Scientist: The target is a bacterial four helix bundle protein.

Target sequence: MGNYLSFEETPVWKKAHALILDIYKFTSKFPKEEQFALTSQLRRAAVSIEANIAESFGRFHFPDRLNFFYHARGSLEETKSHLLLSKDLGYLNQEDFGRLRSSAEQIGMDLNRVIATTRSKKDEQ

Starting binder: GEDEEKELAQFADNIYFLILMFIAQGEPRSDLLDALRRIFADSPDKLKKIMNFVNAAFDAGNIDSDDFDEFMKLFKALASGDDDDDDDDFAALR

Predicted structure:
């Protein structure tokens, strides 16, 4: 399993994983009526961030890898949208929302850096 | 056989991509070396096979000389267990 687990050593995957763990912690306190609504949708979007990063390691070609990073970025934006809704509904206080949003923004910057560098190497090939 | 060569090629390509990701994110070289050490901890034979794969890719013109030089510095540091490199700059691995 060492070969298939190399994605877990990447800094962006680690940051996404930490954000996901925090989201699970906070959403466990959301009202039960959200269990199959906002809680489920937020967790799904967040988990998709790291899942797409990991799936890129199952591909050979940089264009295929790059597509998964585009999907990860899309899932990150969806996660941010659900976090904002959670704050506006009163499920997250301003301080907790601020920390989660800051973590998501850092992941976004990292994803953009990986995308830019990967595109540069693809174009040189 | 052929399945082993394909698995090694996938692994080598994943290692290259991981190195590229660390460079893209601006991470310290020592963190990359620690990650690679964890990946190769029980597989010194795989490290040698990856070094041979990178050498072959360079000879075929598939890796530029700056990237090749940085890969070989990283792999030598892994082989010796020495993480002290005079240059923590990853610019050559871009």
């Amino acid at each position: 399993m060492g070969n298939y687990l190399s994605f877990e050593e990447t800094p962006v995957w680690k940051k996404a994983h930490a954000l996901i763990l925090d989201i699970y912690k906070f959403t466990s306190k959301f009202p039960k009526e959200e269990q199959f609504a906002l809680t489920s949708q937020l967790r799904r979007a967040a988990v998709s961030i790291e899942a797409n990063i990991a799936e890129s390691f199952g591909r050979f070609h940089f264009p295929d890898r790059l597509n998964f990073f585009y999907h990860a970025r899309g899932s990150l934006e969806e996660t941010k949208s659900h976090l904002l809704l959670s704050k506006d509904l009163g499920y997250l206080n301003q301080e907790d929302f601020g920390r989660l949003r800051s973590s998501a923004e850092q992941i976004g910057m990292d994803l953009n850096r990986v995308i830019a560098t990967t595109r540069s190497k693809k174009d040189e090939q | 056989g052929e399945d082993e060569e394909k698995e090694l090629a996938q692994f080598a390509d994943n290692i290259y991509f991981l190195i590229l990701m660390f460079i893209a994110q601006g991470e310290p070289r020592s963190d990359l070396l620690d990650a690679l050490r964890r990946i190769f901890a029980d597989s010194p034979d795989k490290l040698k096979k990856i070094m041979n794969f990178v050498n072959a890719a360079f000879d075929a013109g598939n890796i530029d000389s700056d990237d090749f030089d940085e890969f070989m510095k990283l792999f030598k540091a892994l082989a010796s267990g020495d993480d002290d490199d005079d240059d923590d700059d990853f610019a050559a691995l871009r």

All structures and binding effects here are computed predictions, not measurements.

What happens in the mutant with F11M, Y16L and F22H in the binder's first helix?

Colleague: It scores below the starting binder, which remains the parent sequence. F11 originally touches the target's N3, Y16 its F62, and F22 its E9 and P11. The mutant cannot be placed reliably, so its contacts are unknown, but smaller or more polar side chains may cover those spots less well.

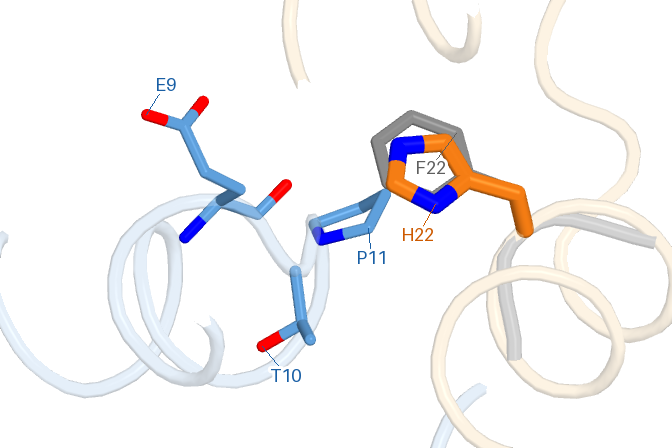
F22H near the target's E9, T10 and P11, with the old side chain gray, the new one orange and target residues blue. In every panel, a dashed line is a polar contact in that particular model; the description keeps to bonds found in a majority of the models.

Scientist: What about Y16M, A24N and E27F?

Colleague: Together they are predicted to impair binding. Besides changing Y16, they replace A24, which lies against the target's V114 and T117, and loop residue E27, beside its P11. A larger, polar asparagine might fit poorly in alanine's place, though the binding geometry is too uncertain to tell.

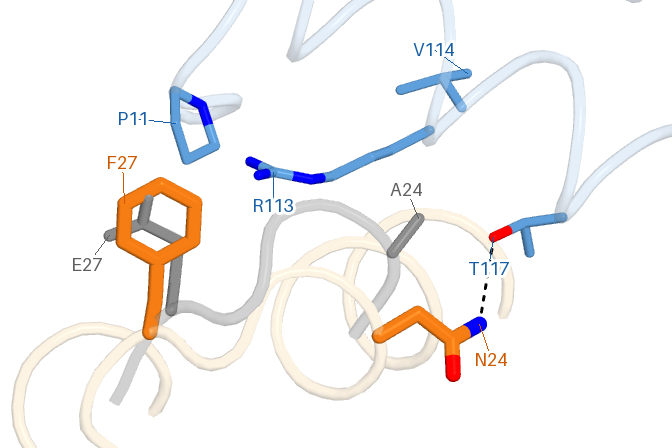
A24N and E27F with the target's P11, R113, V114 and T117.

Scientist: And L18P, L20G and F22W?

Colleague: That is a large predicted loss, with no dependable docking. In the parent sequence, L18 meets the target's S6, T10 and F57, and L20 its F62 and K121. Proline and glycine remove much of that packing surface and probably destabilize the helix, obscuring any effect of the tryptophan.

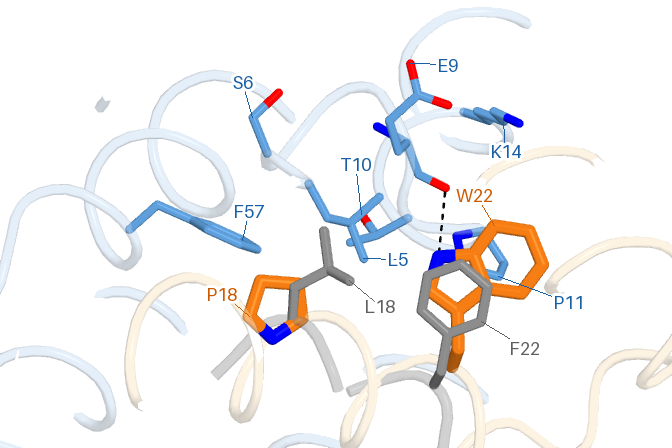
L18P and F22W near the target's S6, E9, T10, P11 and F57.

Scientist: How do L20F, K46Y and L93M fare?

Colleague: They come out behind in the prediction. Only L20 has steady target contacts to begin with. A rigid ring might crowd the target's F62 and K121, but the complex is too poorly defined to separate that from indirect effects.

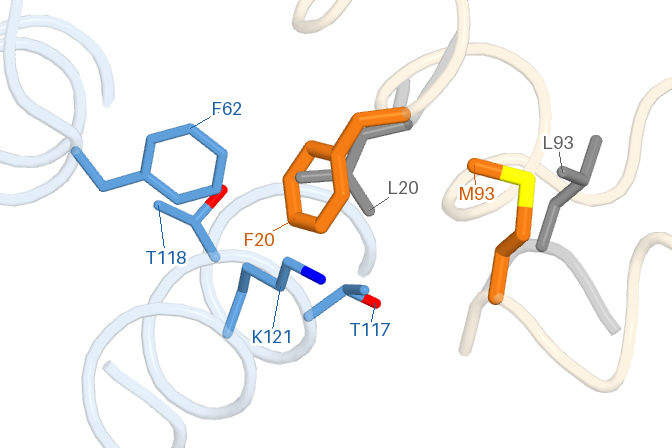
L20F and L93M with the target's F62, T117, T118 and K121.

Scientist: What do A35L and D67T do?

Colleague: The mutant scores far below the parent sequence. A35, in the second helix, touches the target's E9, while D67, in the fourth, forms a salt bridge with its K121. The new arrangement is unresolved, but neutral threonine cannot keep that charge pair, which may contribute.

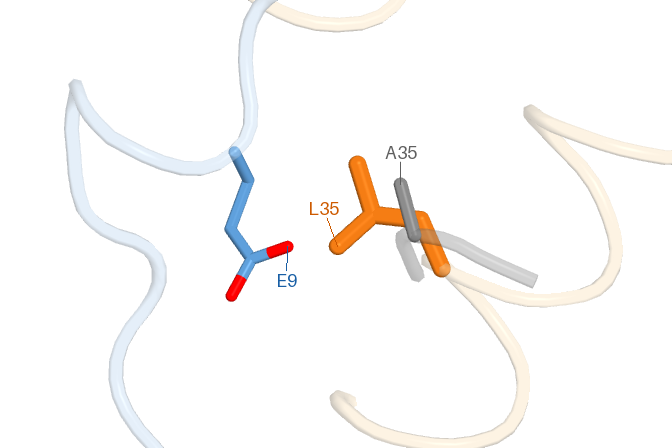
A35L beside the target's E9.

Scientist: Suppose we combine F11M, L20E and R38P.

Colleague: Predicted binding is badly impaired, and no trustworthy placement emerges. Glutamate brings a charge where L20 meets the target's F62. Proline removes R38's salt bridge to the target's E9 and may kink the second helix.

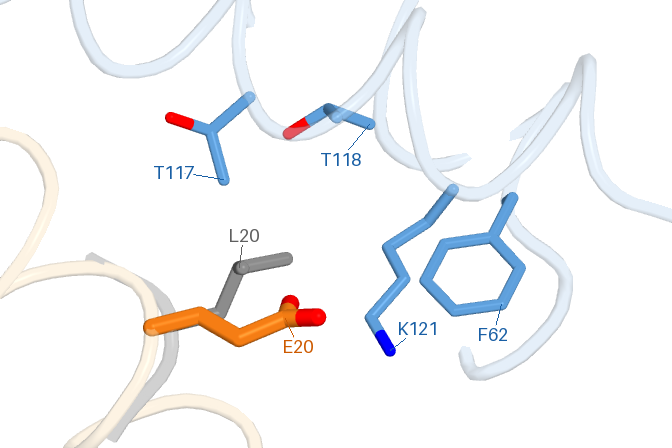
L20E with the target's F62, T117, T118 and K121.

Scientist: And F11Y, L18R and R94K?

Colleague: This mutant falls far behind in the prediction. F11Y adds a hydroxyl near the target's N3, and R94 has no steady contact to lose. I suspect the charge replacing L18 against the target's F57, although there is no reliable complex to check.

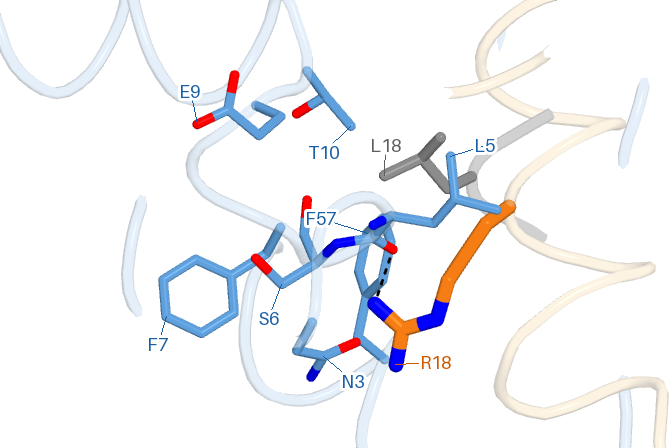
L18R near the target's S6, T10 and F57.

Scientist: What about D13S with F17W?

Colleague: They give a large predicted gain and become the parent sequence. W17 keeps phenylalanine's contacts with the target's F57, R65 and F69, reaches its F62, V114 and T118, and both touches and hydrogen-bonds to its S56. The larger ring seems to fill the site better while supplying a hydrogen-bond donor. S13 trades aspartate's salt bridge with the target's R65 for a hydrogen bond, and also rests against F60, bonding to its backbone. Either mutation, or both, could account for the gain.

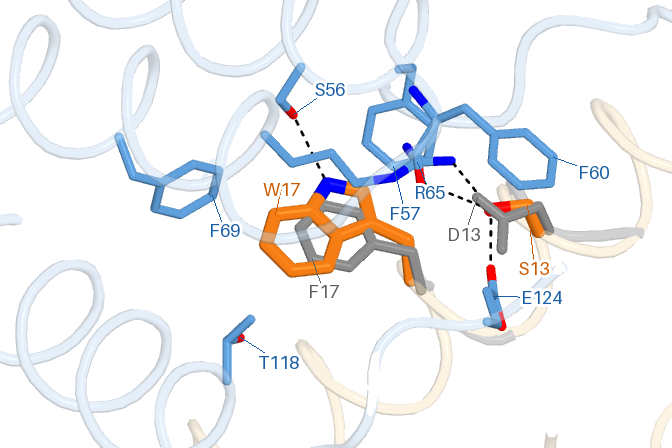
F17W and D13S with the target's S56, F57, F60, R65, F69 and T118.

Scientist: From there, what do W17D, K46L and F53S do?

Colleague: They score far lower, and the binder's position becomes uncertain. A small, charged aspartate is unlikely to replace tryptophan among the target's aromatic residues. K46 also touches the target's M1 in this parent sequence, and F53, though without steady target contact, may support the binder's fold.

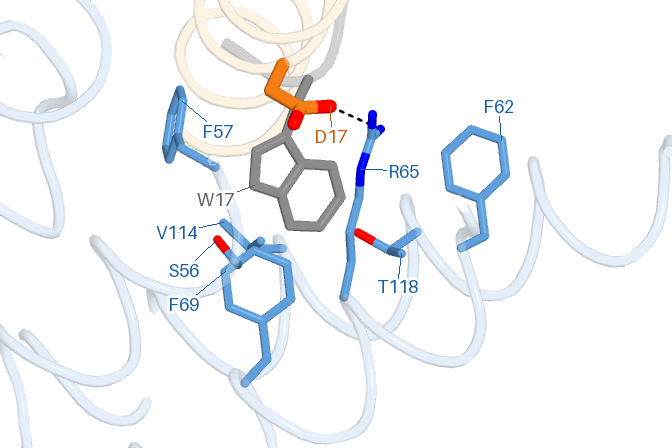
W17D with the target's S56, F57, F62, R65, F69, V114 and T118.

Scientist: How about Y16F, M21I and I23A?

Colleague: These are predicted to improve binding and are carried forward. I21 keeps methionine's partners on the target, T10, F57, F69 and V114. F16 gives up tyrosine's contact with F62, and position 23 has no steady contact either way. The binder's E7 picks up the target's M1, and F22 its T10, while L18 loses S6 and T10. Isoleucine's branched shape may fit better, but the contacts don't clearly explain the gain.

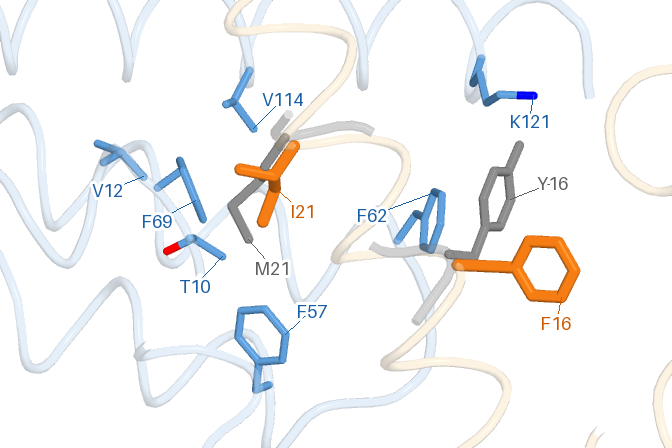
M21I and Y16F with the target's T10, F57, F62, F69 and V114.

Scientist: And D66S with A79E?

Colleague: The prediction is essentially unchanged, so the parent sequence stays. Both lie in the fourth helix, without steady target contact before or after.

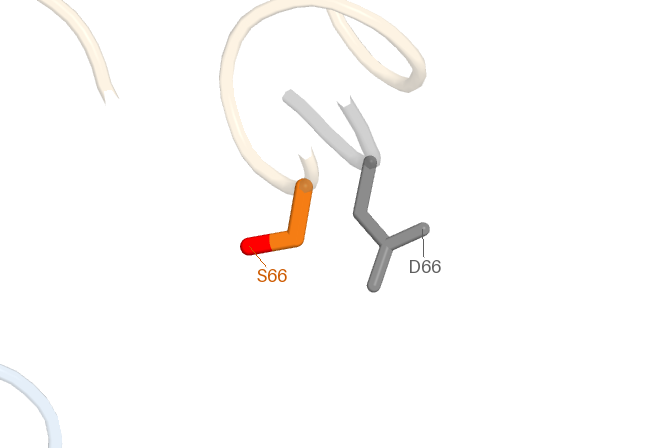
D66S, with no target residue close enough to be drawn.

Scientist: What about D64P and A91N?

Colleague: They score about level and aren't kept. Neither loop position engages the target in the parent sequence or the mutant, and a loop plausibly accommodates proline better than a helix does.

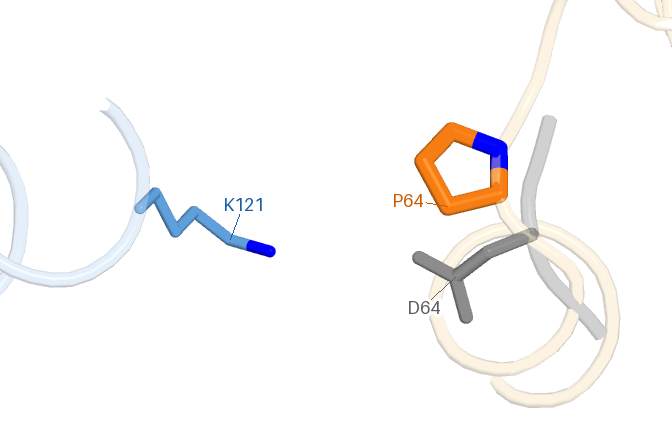
D64P with the target's K121.

Scientist: What comes of Q10S, F11K and R38A?

Colleague: A large predicted loss. Q10 hydrogen-bonds to the backbone of the target's R59, whereas the shorter serine only grazes F60. K11 touches the target's Y4 instead of N3, and A38 loses the salt bridge to E9. The binder shifts, with I39 leaving the target's S6 and E9, and E7 leaving M1. Removing polar anchors from two helices may loosen its seating.

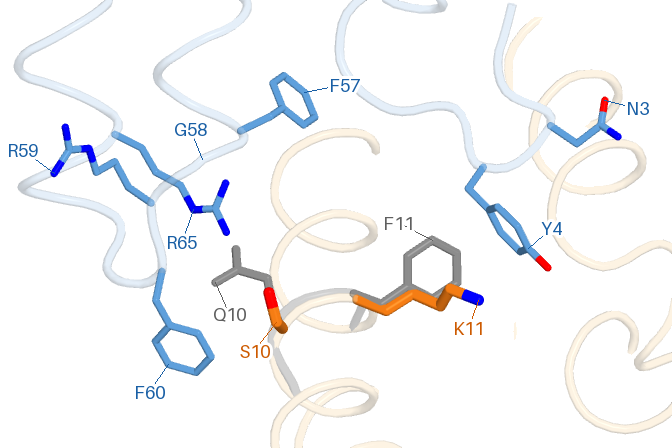
Q10S and F11K near the target's N3, Y4, R59 and F60.

Scientist: And Q10I with A35Y?

Colleague: That pair comes out behind in the prediction. I10 lies against the target's F60, but its side chain cannot hydrogen-bond to R59. Y35 still touches the target's E9 and adds contact with S6, including a backbone hydrogen bond. Meanwhile F11 leaves the target's N3, and R38 packs less against E9 but moves away from the like-charged K14. The additions apparently don't offset the losses.

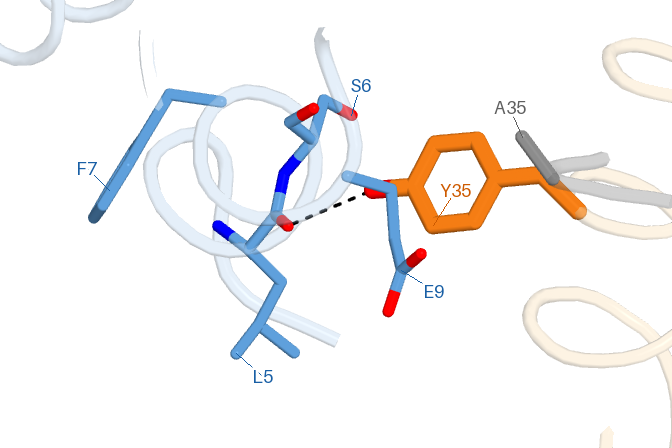
A35Y near the target's S6 and E9.

Scientist: What do Q10E, N14D and A35L give?

Colleague: They are predicted to impair binding severely. E10 touches the target's F60 but loses the R59 bond. N14 rests on the target's F57 and hydrogen-bonds to its backbone and to R65; D14 has only a salt bridge with R65. Unlike amides, carboxylates cannot donate hydrogen bonds, which may be the problem. L35 still touches the target's E9, and F11 and R38 change as in the previous mutant.

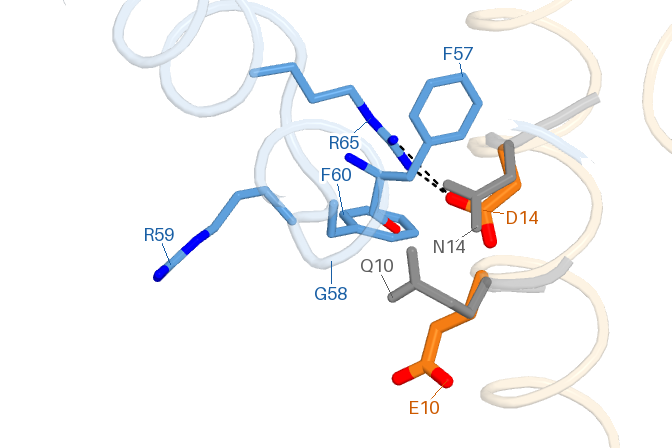
N14D and Q10E with the target's F57, R59, F60 and R65.

Scientist: And S13E with N14S?

Colleague: This mutant scores well below the parent sequence, a large drop. Both positions lose their hydrogen bonds: E13 only brushes the target's R65, and S14 its S6, F57 and R65. Q10 loses the R59 bond too, and A24 its contact with the target's R113, although L18 regains S6 and T10. Glutamate may be too long here, and serine too short.

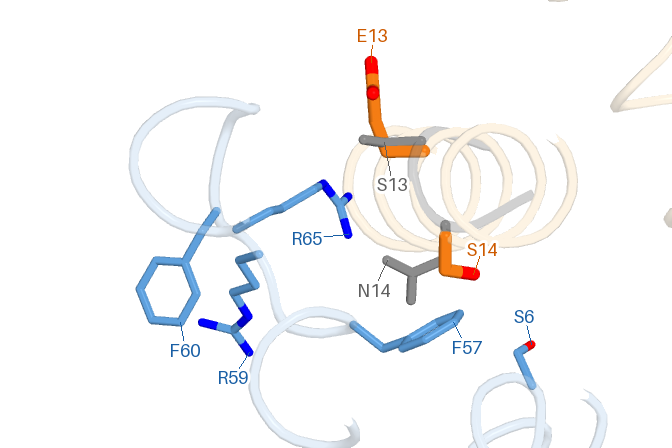
N14S and S13E with the target's S6, F57, R59, F60 and R65.

Scientist: What about E5R, F11M and K73S?

Colleague: They come out ahead in the prediction and are kept. M11 touches the target's N3 just as phenylalanine does, positions 5 and 73 have no steady contacts before or after, and the binder's E7 loses the target's M1. That leaves the gain unexplained. F11M also appears in two losing mutants, so its own effect is unsettled.

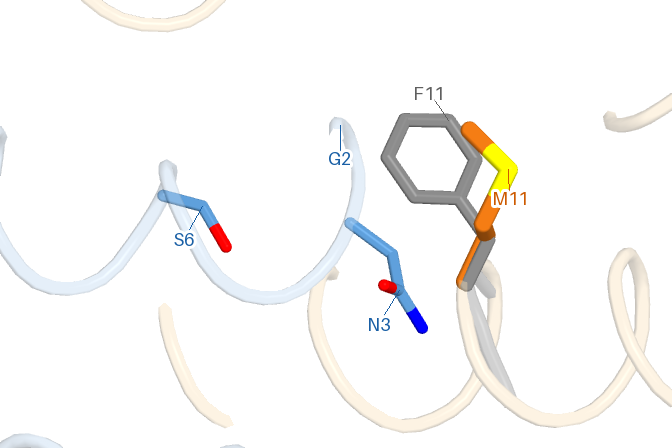
F11M with the target's G2, N3 and S6.

Scientist: Which design is best overall?

Colleague: That last mutant, which scores far above the start and has a confidently predicted interface. It carries E5R, F11M, D13S, Y16F, F17W, M21I, I23A and K73S.

Final binder: GEDERKELAQMASNIFWLILIFAAQGEPRSDLLDALRRIFADSPDKLKKIMNFVNAAFDAGNIDSDDFDEFMSLFKALASGDDDDDDDDFAALR

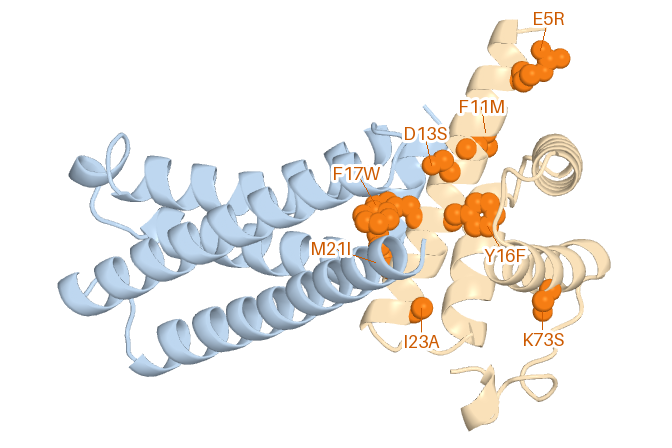
The final complex, with the target pale blue, the binder pale orange and side chains that differ from the start as orange spheres.

Scientist: So what does this target want from a binder?

Colleague: The predictions favor a first helix with a hydrophobic center and polar flanks, though the mutations come in groups, so individual preferences are inferred. W17 and I21 cover the target's F57, F69 and V114, supported by L18, L20, F22 and a small A24. On one flank, neutral Q10, S13 and N14 hydrogen-bond to the target's backbone at F57, R59 and F60, and to R65. On the other, Q25 bonds to its V12 and D110. From other helices, R38 pairs with the target's E9, and D67 with its K121.

The predictions disfavor mutants that put charges at binder positions 17, 18 or 20, acids at 10, 13 or 14, bulk at 35, or proline or glycine in the contacting helices, as well as those that drop either salt bridge.